User: Target, a concanavalin A-like lectin/glucanase from leotiomyceta: MVQLTSLLVPLFAVASLASSSPKCLTDDEAWSFSRRWLDIWSTGKLTKESQLYKLVTKNVLNLDGTYGAATIGIDALYASATYVDPLVTDVVQSPEFVFHSCDSIAARWSYNAVSTGNGSTVPAGTKIFLEGIELLTVDLKSRLIYNSTSSADWVLLATQLGQTVNL

Starting minibinder: MKFSIRKNEKGEPQSAFLRNDDFLIMINEGDDDYDLDLFIKKNGKFIDYPRGKLTLEEAEKAIKILKKLGKILKKLEEK

Where do they meet?

Model: The binder's strands lie against a helical stretch of the target, where Trp31 sits among charged residues such as Asp28, Glu29 and Arg35. The site extends to the target's Lys48, Gln51 and Lys54, and to a strand carrying Ser94 to Glu96. All structures and outcomes here are computed, not measured, and may be mistaken.

User: In the first trial, is binding impaired by the binder replacements S4V and R51S?

Model: No, it's predicted to improve. Val4 packs against the target's Asp28, where serine made a hydrogen bond. Binder Arg51 paired with the target's Asp39 but sat near its positive Arg35 and Lys45; Ser51 hydrogen-bonds to that lysine instead. Relieving repulsion may help, though either replacement could be responsible. This becomes the parent, the design that further edits build on.

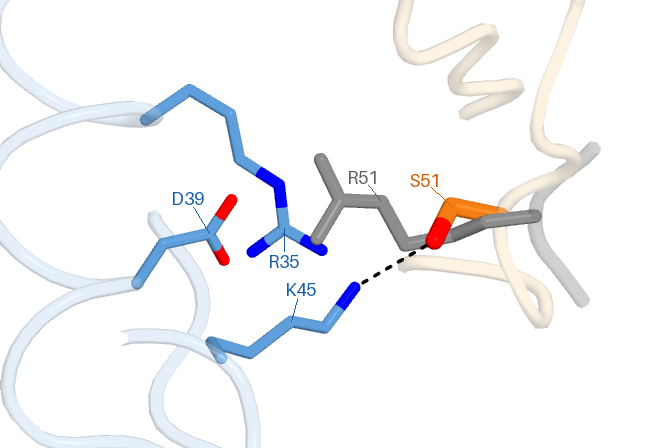
R51S near the target's Arg35, Asp39 and Lys45, with the old side chain gray, the new one orange and target residues blue. Here and below, any dashes link polar atoms that lie close in one sampled model; a bond that most other predictions lack is treated as absent in the text.

User: K2R with D37E: good idea or bad idea?

Model: Bad idea; predicted binding drops. Both keep their salt bridges, Arg2 to the target's Asp27 and Glu37 to its Arg35. But the longer glutamate also nears the target's Asp39, a possible source of repulsion. The parent stays.

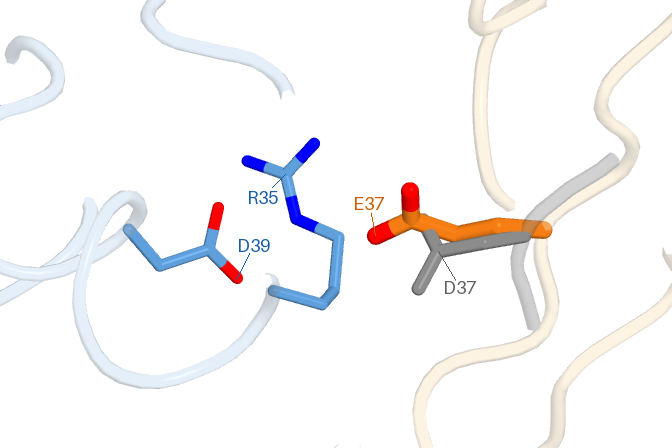
D37E with the target's Arg35 and Asp39.

User: Is R6T with N28D better, worse or the same as the parent?

Model: Much worse, as modelled. Binder Arg6 hydrogen-bonds to the target's Thr26 and forms salt bridges with its Asp28 and Glu29; threonine loses these. The binder's new Asp28 keeps the hydrogen bond to target Ser32 and pairs with Arg35, apparently without making up the loss.

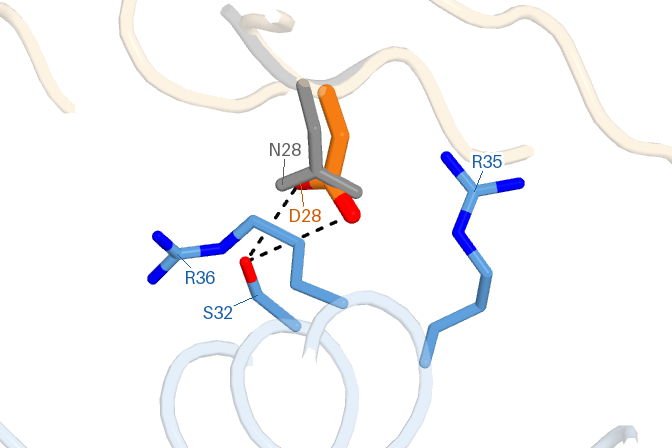
N28D with the target's Ser32, Arg35 and Arg36.

User: Do V4T and M26L impair binding?

Model: Yes, severely, in the prediction. Thr4 still packs on the target's Asp28 and adds a hydrogen bond. Binder Met26 lies against the target's Trp31 and Arg35, whereas branched Leu26 contacts Ser32 and Arg35. Losing the tryptophan contact is a plausible cause.

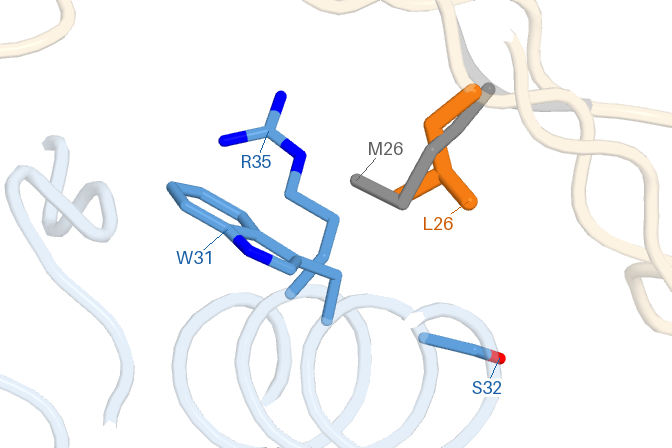
M26L with the target's Trp31, Ser32 and Arg35.

User: Good idea or bad to combine D32E and D37V?

Model: Bad; computed affinity falls sharply. Glu32 keeps the salt bridge to the target's Lys48. Val37 still touches the target's Arg35 but cannot pair with its charge, which suggests the acid matters there.

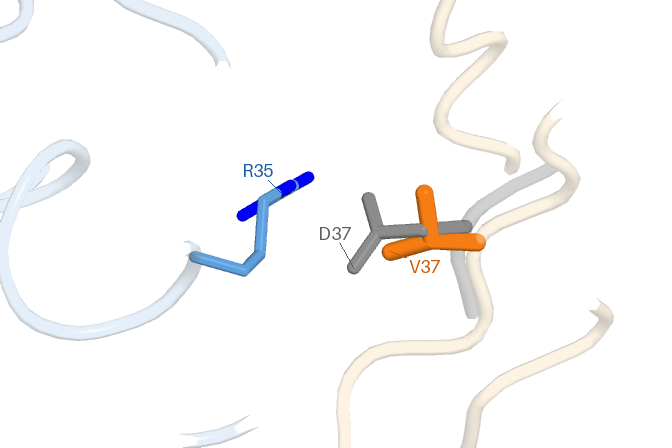
D37V with the target's Arg35.

User: How does F17W with K45Y compare with the parent?

Model: It's predicted to be far worse. In the parent, Phe17 packs on the target's Asp27, Asp28 and Trp31, while binder Lys45 touches target Glu96 and pairs with Glu131. The variant has no reliable placement, so crowding by tryptophan and loss of the lysine's charge are only possibilities.

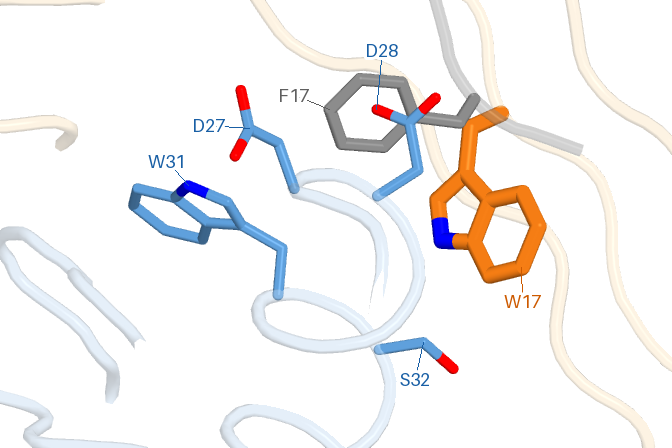
F17W with the target's Asp27, Asp28, Trp31 and Ser32.

User: Does binding suffer with F17N and F39H?

Model: Yes, it's expected to weaken greatly, and the binding arrangement becomes uncertain. Besides Phe17, this replaces binder Phe39, which rests on the target's Arg35 and Pro95. Smaller, more polar side chains probably cover these surfaces poorly.

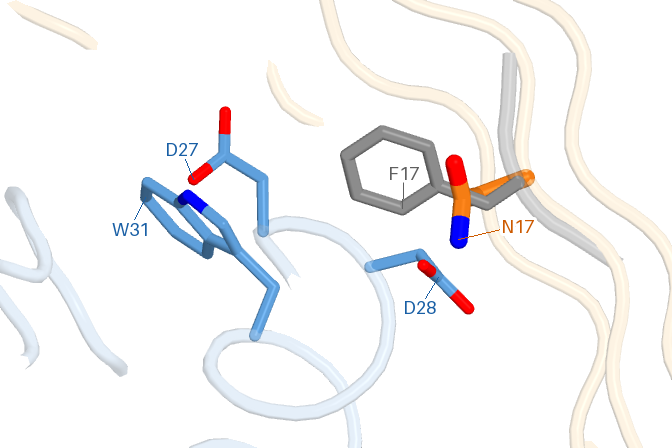
F17N, overlaid on the parent's pose, with the target's Asp27, Asp28 and Trp31.

User: Are F17Y and R19I a good idea?

Model: No, predicted binding drops steeply, with no dependable pose. Tyrosine adds just a hydroxyl to binder Phe17, and binder Arg19 only grazes the target's Trp31, so the contacts don't readily explain so large a loss.

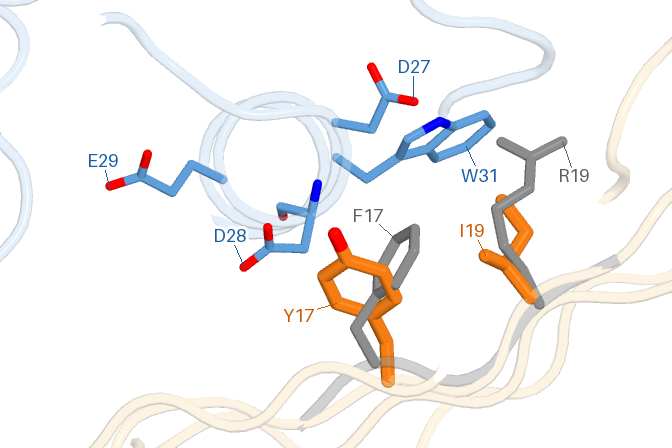
F17Y and R19I, overlaid on the parent's pose, with the target's Asp27, Asp28, Glu29 and Trp31.

User: M26L with F46V: better, worse or the same?

Model: Far worse by prediction, and the variant cannot be placed with confidence. Binder Met26 and Phe46 both pack on the target's Trp31, and Phe46 also makes a backbone hydrogen bond with target Glu96. Valine is short and may leave the tryptophan poorly covered.

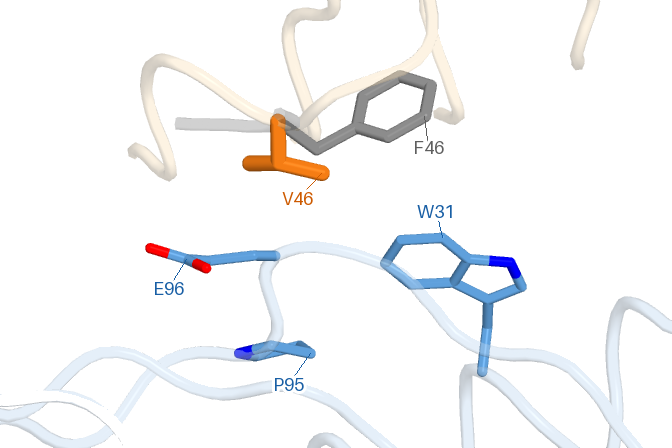
F46V with the target's Trp31, Pro95 and Glu96.

User: Is binding weakened by F17R and M26N?

Model: Yes, the modelled loss is large. Arginine could in principle pair with the target's Asp27 or Asp28, but no convincing pose emerges. Both replacements put polar groups where nonpolar ones met the target's Trp31, which probably suits its ring poorly.

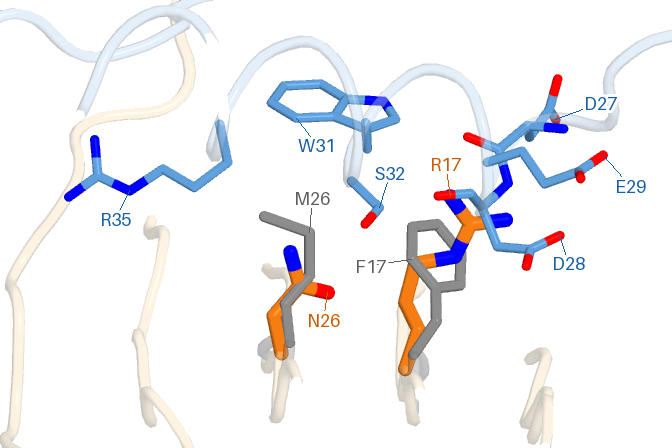
F17R and M26N, overlaid on the parent's pose, with the target's Asp27, Asp28, Glu29, Trp31, Ser32 and Arg35.

User: And F17L with F46L, good idea or bad?

Model: Bad; expected affinity falls a long way. Leu17 retains contact only with the target's Asp28. Leu46 still meets target Trp31, but the backbone hydrogen bond to Glu96 is gone. Being hydrophobic seems insufficient; ring shape and reach may count too.

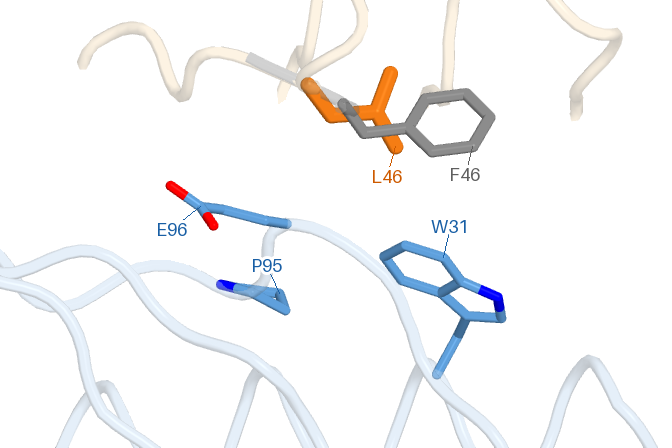
F46L with the target's Trp31, Pro95 and Glu96.

User: Is G30N with D48L better than the parent, worse or the same?

Model: Better, as predicted. Binder Gly30 only brushed the target's Lys54, while Asn30 packs against its Gln51 and hydrogen-bonds to it. Leu48 gives up aspartate's salt bridge to target Arg35 and hydrogen bond to Ser94, but still packs on Ser94. The new amide contact may outweigh those losses, though neither replacement is tested alone. This is the new parent.

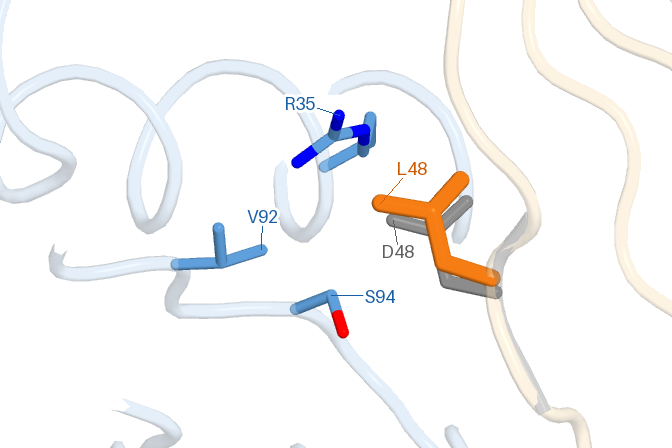
D48L with the target's Arg35, Val92 and Ser94.

User: Do F17K and D31S hurt binding?

Model: Yes, heavily, according to the prediction, and the pose is unresolved. Along with the Phe17 ring, the binder loses Asp31, a loop residue that pairs with the target's Lys48, hydrogen-bonds to Ser50 and touches Gln51. Either loss could matter.

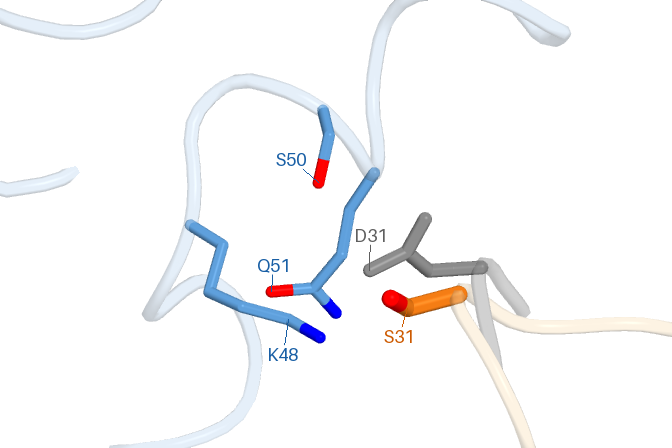
D31S, overlaid on the parent's pose, with the target's Lys48, Ser50 and Gln51.

User: N28P and E29Y: good or bad for binding?

Model: Bad, with a large predicted drop. Pro28 loses asparagine's hydrogen bond to the target's Ser32, and Tyr29 loses glutamate's salt bridge to its Lys54. Both hardly reach the target, and binder Asn30 lets go of Gln51. Proline may also distort this strand.

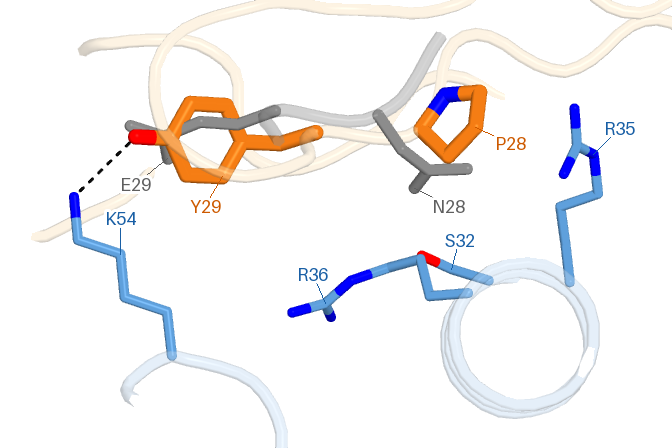
N28P and E29Y with the target's Ser32, Arg35, Arg36 and Lys54.

User: Where does R19K with E29R stand against the parent?

Model: Far below it in predicted binding, with no trustworthy pose. Lys19 keeps the charge at a position of little contact. Arg29 reverses the charge that paired with the target's Lys54, making it the likelier cause.

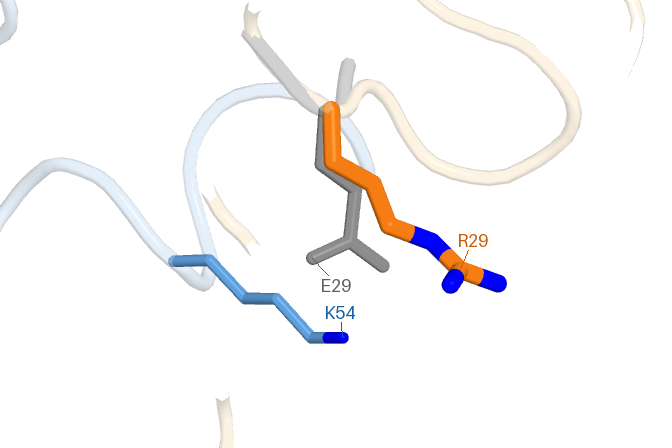
E29R, overlaid on the parent's pose, with the target's Lys54.

User: Is binding impaired by N30Y and L48D?

Model: Yes, it's computed to be weaker. Binder Asp48 regains its bonds to the target's Arg35 and Ser94. Tyr30 packs on target Lys45 and Gln51, but hydrogen-bonds to the Lys45 backbone in place of Gln51, and binder Asp31 loses target Ser50. The bulky ring may unsettle its neighbor; added polar contacts don't guarantee a gain.

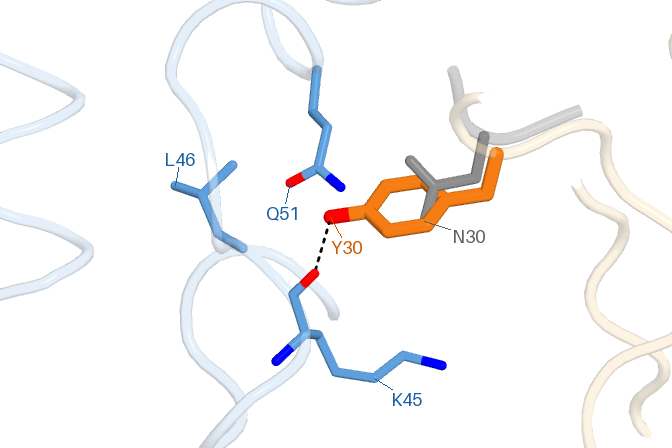
N30Y with the target's Lys45, Leu46 and Gln51.

User: Is pairing R6H with D31S a good idea?

Model: No, modelled affinity falls sharply. His6 scarcely reaches the target's Asp28, and Ser31 keeps only its contact with target Gln51. Salt bridges vanish at both positions, and binder Phe17 slips off target Trp31. Those charged residues may help hold the central packing in place.

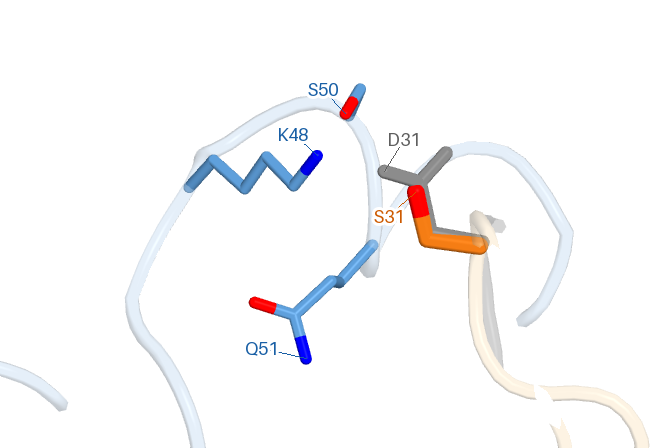
D31S with the target's Lys48, Ser50 and Gln51.

User: Is M26Q with S51N better, worse or the same?

Model: Much worse in the prediction, and the binder shifts. Gln26, about methionine's size but polar, only skims the target's Trp31, Ser32 and Arg35. Binder Ser51 hydrogen-bonds to target Arg35 in this parent, while Asn51 finds no stable partner.

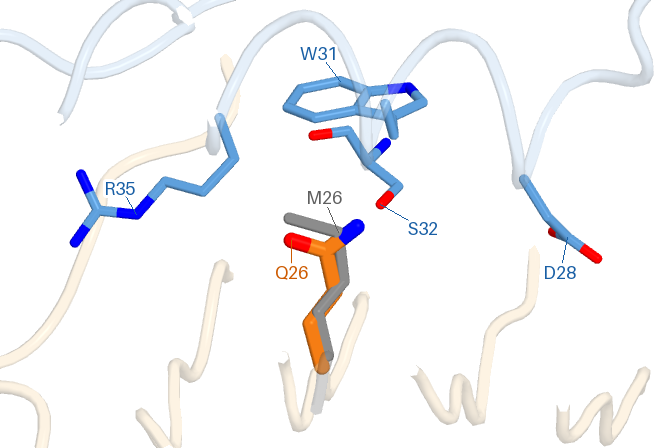
M26Q with the target's Asp28, Trp31, Ser32 and Arg35.

User: Which design is best overall?

Model: The one carrying S4V, G30N, D48L and R51S. Its predicted binding is far better than the start's, and its interface is modelled with confidence.

Final sequence: MKFVIRKNEKGEPQSAFLRNDDFLIMINENDDDYDLDLFIKKNGKFILYPSGKLTLEEAEKAIKILKKLGKILKKLEEK

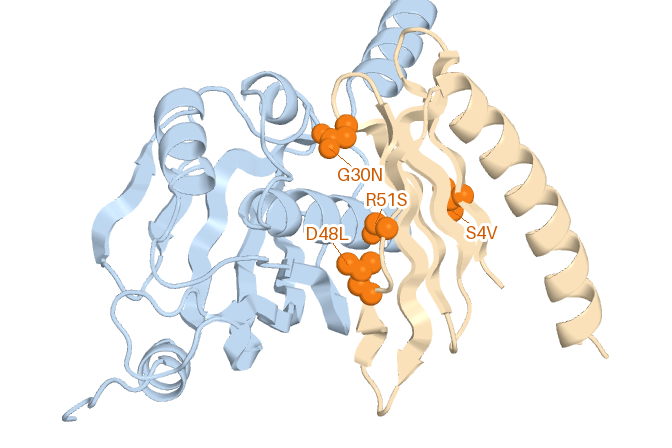
The final complex, with the target pale blue, the binder pale orange and side chains that differ from the start as orange spheres.

User: What does this target want from a binder?

Model: Replacements come in pairs, so single preferences are inferences. The predictions favor nonpolar packing around the target's Trp31, from binder Phe17, Leu24, Met26 and Phe46, with Phe39 on target Pro95 and a backbone hydrogen bond from Phe46 to target Glu96.

Around that center they favor matched charges: binder Arg6 for the target's Asp28 and Glu29, binder Lys45 for its Glu131, and acids at binder positions 29, 31 and 37 for its Lys54, Lys48 and Arg35. Asparagines at binder positions 28 and 30 suit the target's Ser32 and Gln51, and the best design also has Val4, Leu48 and a small, neutral Ser51.

The predictions argue against reshaping the side chains around the target's Trp31 or making them polar, against removing or reversing the charges at binder positions 6, 29, 31 and 37, and against bringing like charges together near the target's Arg35 and Asp39.